# Mutational analysis of a minibinder against a DUF2059 domain-containing protein

The target is a DUF2059 domain-containing protein from an unclassified Sphingomonas.

Target sequence: MIRGAILALSLIAAPAAATAASGPSQAQGGAVDPARLAAAKRTIDVMMPPAQRKAMFEAMLNPMLANIQQAILSRPDIRTALDADPEAKATLDAFLAAQQQKTIALLQAELPAMFAIMERAYARRFTVAQLDEITAFFNTPTGRLYMDESMKMPADPELLGWQRDLMQRSMADSQKDLEQLQADLTGKSKK

Starting binder sequence: VNLIRLAKFLVKLMKESALEFAKYFASGDPYAFGPNGPLQKEMEKNIKEFFKEFDEEEKKDKK

All structures and effects on binding are computed predictions, not measurements.

1. The first round applies Leu6Asn/Phe54Ser to the starting binder. Leu6, in helix 1, rests against target Ile78, while Phe54, in helix 2, only grazes target Arg75 and Ile78. The pair produces a large loss in predicted binding and is discarded. Asn6 keeps the Ile78 contact and hydrogen-bonds to target Arg75, but the binder shifts and its Ala7 leaves target Phe95. Replacing two hydrophobic side chains with polar ones may disturb how the helices sit.

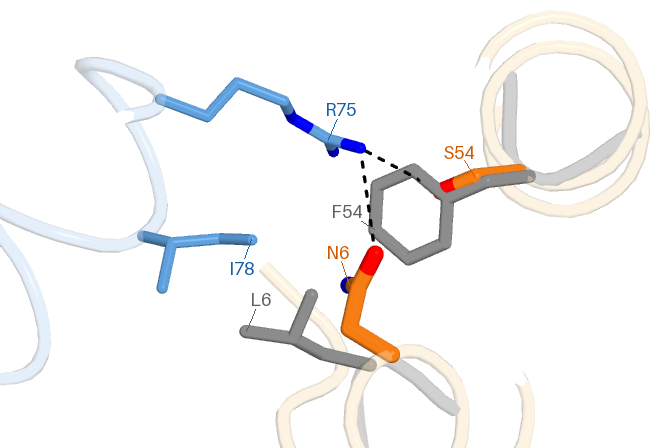
Leu6Asn/Phe54Ser near target Arg75 and Ile78, with old side chains in gray, new ones in orange and target residues in blue. In every panel, a dashed line is a polar contact in that particular model; only those that persist from model to model count as bonds in the text.

2. Leu10Tyr/Ala26Ile alters helix 1, where Leu10 lies against target Gln69, Ile72, Leu73 and Leu96, and Ala26 against target Met114. With these mutations, predicted affinity roughly holds, and the starting design is retained. Tyr10 exchanges target Ile72 and Leu73 for Ile68, while Ile26 additionally reaches target Phe115 and Met118. Both larger side chains may be tolerated, or a gain at one site may offset a loss at the other.

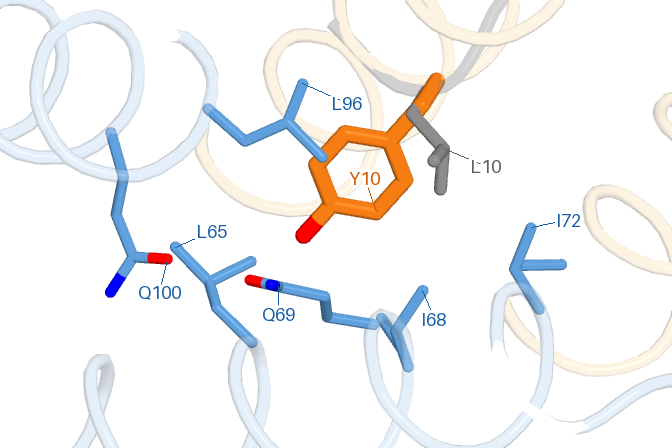
Leu10Tyr among target Leu65, Ile68, Gln69, Ile72, Leu96 and Gln100.

3. Ala32Trp enlarges a binder loop residue that has no lasting contact with the target. Benchmarked against the best design so far, the variant ranks lower for predicted binding and is dropped. Trp32 finds no stable partner either, so the contacts do not explain the decline.

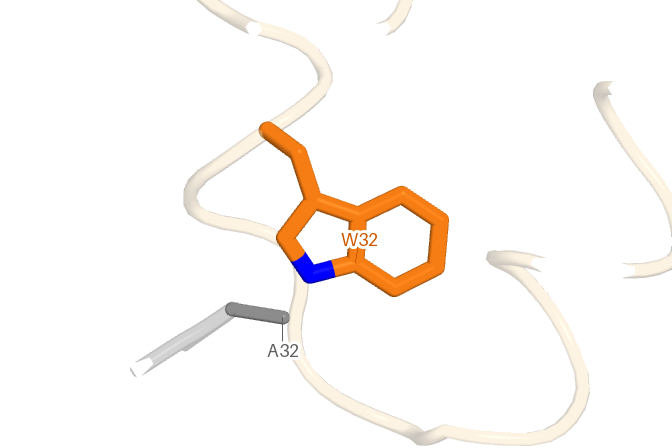
Ala32Trp, with no target residue near enough to be drawn.

4. Asp29His replaces an acidic residue in the same loop, also without a persistent target contact. The prediction is a worse binder, and the mutation is not kept. His29 remains unengaged, while binder Met14 trades target Leu65 and Gln99 for Gln69, and binder Leu3 and Phe25 gain contacts. The effect is probably indirect, perhaps arising from the shape of the loop.

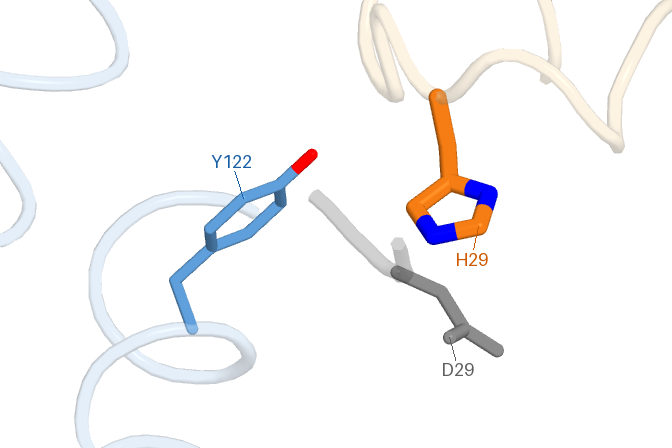
Asp29His, shown with target Tyr122.

5. Ala18Trp/Ser27Tyr puts two aromatic residues into helix 1. Ala18 sits against target Leu61 and Leu65, and Ser27 lightly brushes target Met118. Modelled binding is far worse than that of the best design so far, which stands. Trp18 meets target Leu107 instead, and Tyr27 only skims target Tyr122. The binder moves, losing the hydrogen bond from its Lys15 to target Thr103. Tryptophan is plausibly too large for the space alanine occupies, although its effect is not isolated.

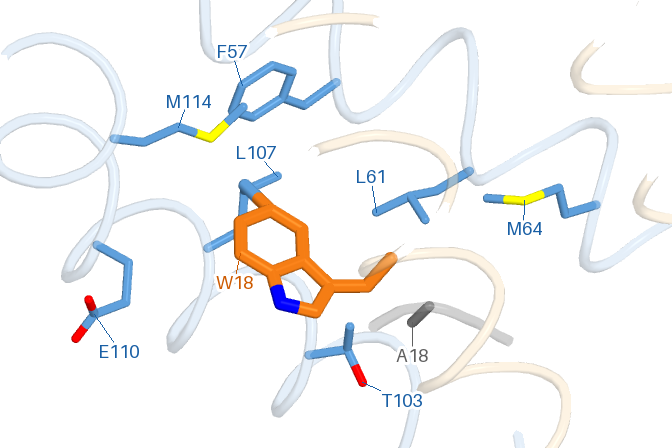
Ala18Trp among target Phe57, Leu61, Met64, Thr103, Leu107, Glu110 and Met114.

6. Phe33Leu changes a binder loop residue that makes no consistent contact with the target. Introduced into the best design so far, it produces a gain in predicted binding and is carried forward. Leu33 settles against target Met60, and the binder repositions. Binder Tyr31 now meets target Pro154, while binder Asn36 hydrogen-bonds to that proline's backbone and touches target Ala155. The smaller, branched side chain seems to fit where the ring does not, letting more of the loop join the interface.

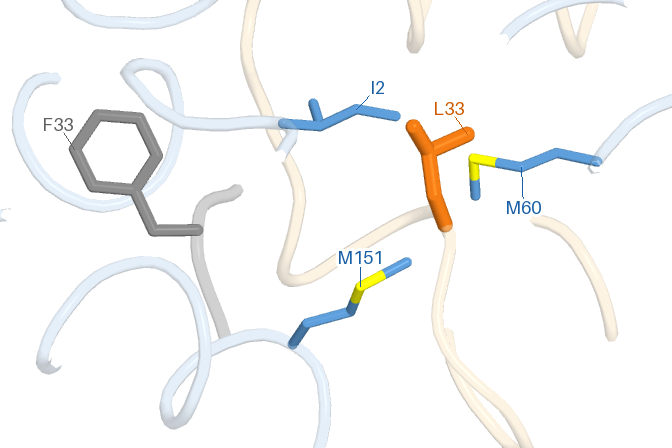
Phe33Leu, shown with target Ile2, Met60 and Met151.

7. Leu10Glu places a charge in helix 1, where leucine now contacts target Ile72, Leu73 and Leu96. As a result, predicted affinity decreases, and leucine stays. Glu10 still touches Ile72 and Leu96 but loses Leu73, and binder Asn36 releases target Pro154 and Ala155. A carboxylate probably pays heavily for shedding water among these nonpolar side chains, a cost that the uncharged tyrosine of round 2 would largely avoid.

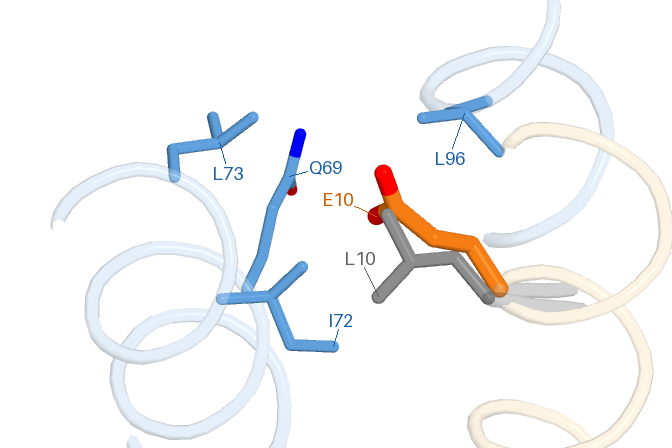
Leu10Glu beside target Gln69, Ile72, Leu73 and Leu96.

8. Ala7Gln/Phe21Met modifies helix 1, where Ala7 touches target Phe95 and Phe21 nestles among target Phe57, Met60, Leu61 and Met64. Compared with the best design so far, the variant ranks lower for computed binding and is set aside. Gln7 adds target Leu92, but Met21 gives up Phe57 and Met60 for target Leu65, and the binder shifts. A flexible chain may fill this hydrophobic pocket less well than a broad ring, though Gln7 could also contribute.

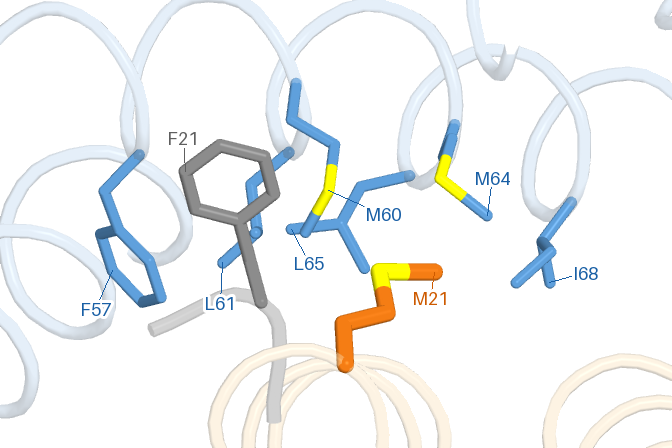
Phe21Met among target Phe57, Met60, Leu61, Met64, Leu65 and Ile68.

9. Leu3Ile/Leu13Arg replaces two leucines of helix 1. Leu3 makes marginal contact with target Leu82 and Ala88, whereas Leu13 leans on target Ile68 and Ile72. The expected result is a weaker binder, so neither mutation is kept. Ile3 remains peripheral, and Arg13 holds neither isoleucine. The likelier cause is the charged residue at position 13, which is a poor match for a hydrocarbon surface.

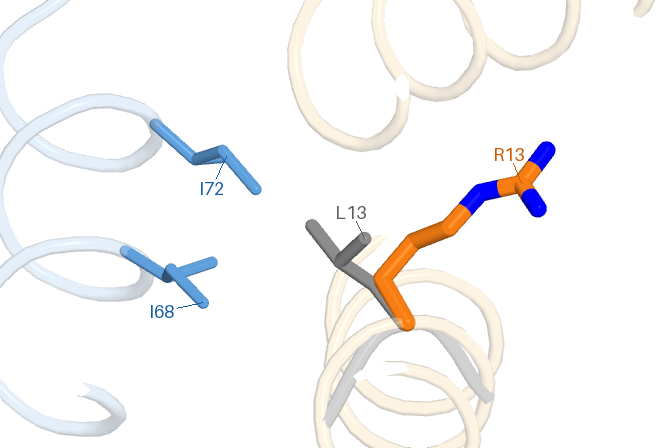
Leu13Arg, shown with target Ile68 and Ile72.

10. Leu13Lys/Phe25Tyr again changes the helix 1 leucine facing target Ile68 and Ile72, together with a ring surrounded by target Met48, Arg53, Met56, Phe57, Leu111 and Phe115. Predicted binding is worse than that of the best design so far, and the pair is rejected. Tyr25 stays in the pocket and hydrogen-bonds to the backbone of target Arg53 and Phe57, but Lys13 disengages. The parallel with arginine suggests that position 13 needs a nonpolar residue, while the effect of tyrosine alone remains unknown.

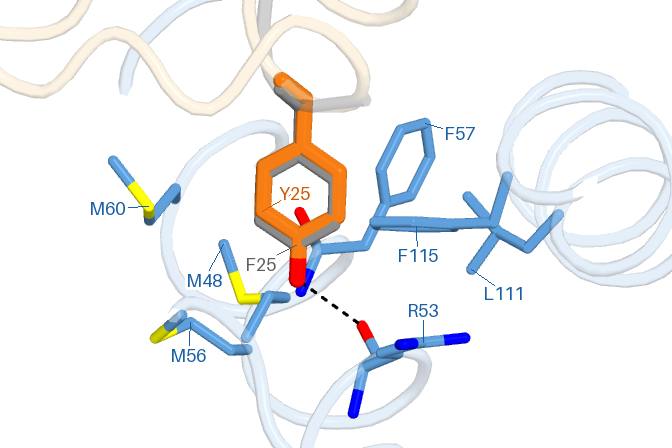
Phe25Tyr among target Met48, Arg53, Met56, Phe57, Met60, Leu111 and Phe115.

11. Ser17His/Phe21Leu alters adjacent turns of helix 1. Ser17 scarcely reaches target Leu65 and Ile68, while Phe21 contacts target Phe57, Met60, Leu61 and Met64. Added to the best design so far, the pair produces a loss in modelled binding and is discarded. His17 engages target Met64 and Ile68, and Leu21 keeps the ring's partners, but binder Ala18 loses target Leu65 and binder Ile47 loses Ile68. Histidine may crowd its neighbours, or leucine, like methionine, may fill the pocket less completely.

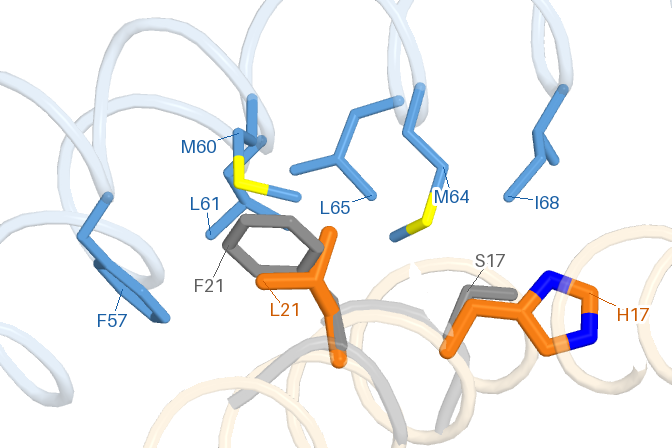
Ser17His/Phe21Leu beside target Phe57, Met60, Leu61, Met64, Leu65 and Ile68.

12. Val1Ser changes the binder's N-terminal residue, which rests on target Ala81. Computed affinity decreases as a result, and valine is retained. Ser1 has no stable contact, and the distant binder Asn36 loses target Ala155. The small polar side chain probably removes a hydrophobic contact that helps seat this end of the binder.

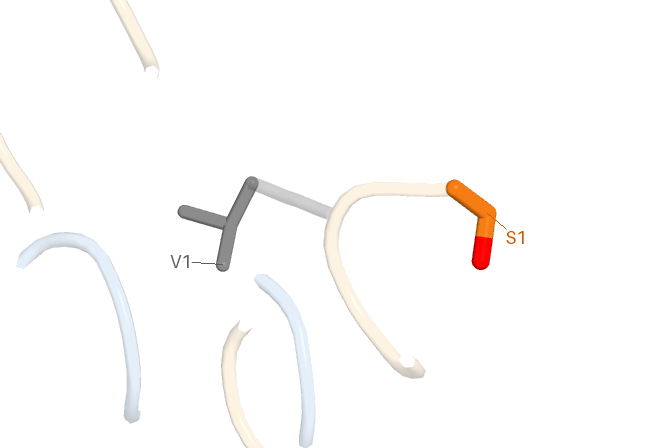
Val1Ser, with no target residue within drawing distance.

13. Pro30Phe/Phe51Glu combines mutations in the loop and helix 2. Pro30 touches target Arg3, Met147 and Met151, and Phe51 lies against target Ile72 and Arg75. Against the best design so far, the variant ranks about equally for predicted binding and is not adopted. Phe30 only brushes Met151 and the target's N-terminal region. Glu51 keeps both partners, while binder Asp55 comes close to the similarly charged target Asp77. Position 51 may tolerate an acid because it borders an arginine, though opposing effects cannot be excluded.

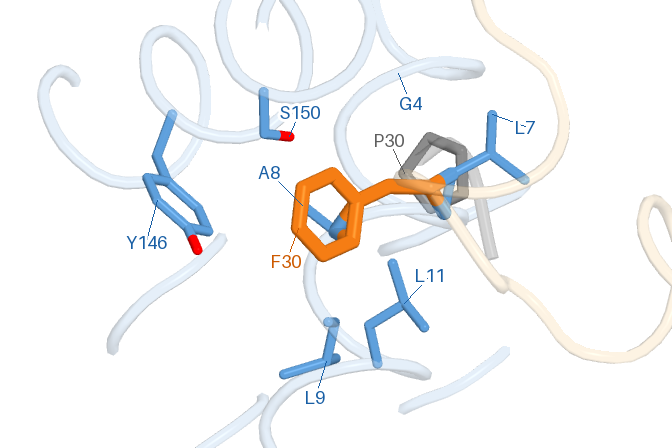
Pro30Phe, shown with target Gly4, Leu7, Ala8, Leu9, Leu11, Tyr146 and Ser150.

14. Lys15Phe/Phe51Trp changes both helices. Lys15 hydrogen-bonds to target Thr103, and Phe51 contacts target Ile72 and Arg75. The prediction is a better binder, and both mutations are carried forward alongside Phe33Leu. Phe15 exchanges the hydrogen bond for packing against target Leu106, while Trp51 keeps the existing partners and extends to target Ile78. Broader hydrophobic coverage is a reasonable explanation, but neither mutation can be credited alone.

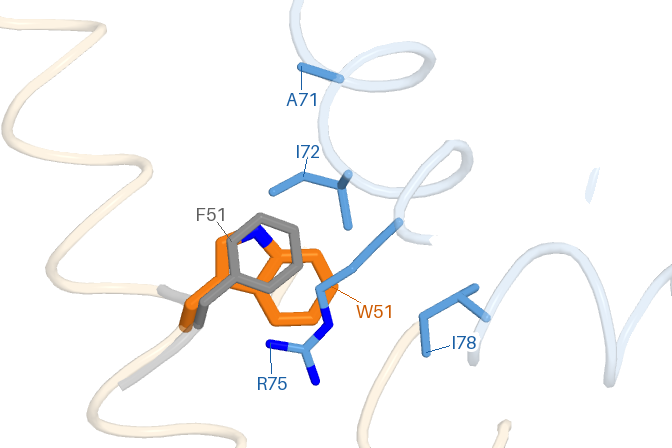
Phe51Trp beside target Ala71, Ile72, Arg75 and Ile78.

15. Tyr31Phe removes the hydroxyl from a binder loop residue lying against target Pro154. Binding is predicted to be worse than that of the best design so far, so tyrosine remains. Phe31 loses its hold and the binder shifts, separating its Leu33 from target Met60 and its Pro30 from target Met147. The hydroxyl may help orient the loop, although no hydrogen bond from it to the target is seen.

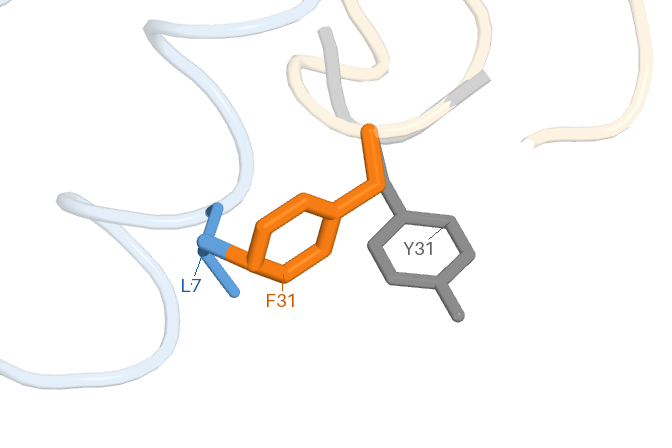
Tyr31Phe, shown with target Leu7.

16. Glu16Ile replaces a helix 1 residue with no sustained target contact. Introduced into the best design so far, it produces essentially no net change in predicted binding and is not kept. Ile16 likewise stays clear of the target, although binder Asn36 gains target Leu160. Added hydrophobicity apparently offers little where the side chain has nothing to cover.

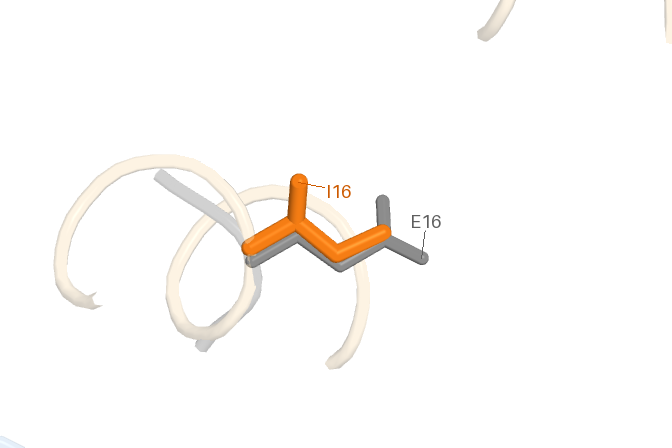
Glu16Ile, with no target residue close enough to appear.

The best design overall is that of round 14, which carries Lys15Phe/Phe33Leu/Phe51Trp and ranks far above the starting design in predicted binding. Its interface is modelled with confidence.

Final binder sequence: VNLIRLAKFLVKLMFESALEFAKYFASGDPYALGPNGPLQKEMEKNIKEFWKEFDEEEKKDKK

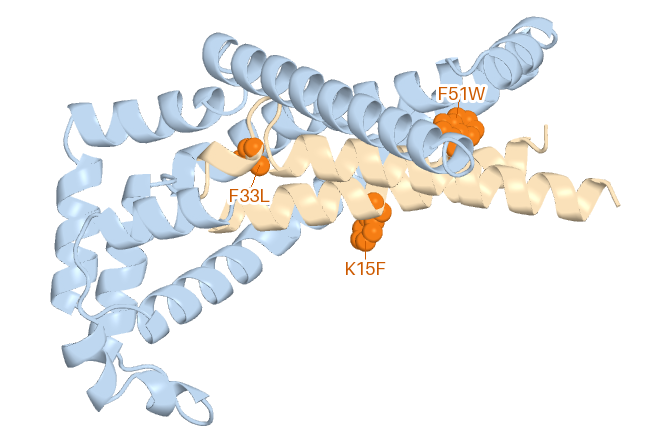
The final complex, with the target in pale blue, the binder in pale orange and the Lys15Phe/Phe33Leu/Phe51Trp side chains as orange spheres.

The predictions favour a long nonpolar face on binder helix 1, matched in size to the target's helical surface. Binder Phe21 and Phe25 supply rings to the pockets around target Phe57 and Met60, while binder Leu10 and Leu13 cover the patch around target Ile68 and Ile72. A small residue appears to suit binder position 18, opposite target Leu61 and Leu65, and valine is preferred to serine at position 1. Binder Phe15 and Trp51 are favoured as a pair, reaching target Leu106 and Ile78. Binder Asp55 forms a salt bridge with target Arg75, although its contribution is untested.

In the binder loop, the predictions favour Leu33 against target Met60 and Tyr31 against target Pro154, an arrangement in which binder Asn36 hydrogen-bonds to the target backbone. They disfavour an acid at binder position 10, histidine at 29, phenylalanine at 31 and tryptophan at 32. On the less direct evidence of paired mutations, they also argue against a positive charge at 13, bulk at 18, loss of the ring at 21, and polar replacements at 6 and 54.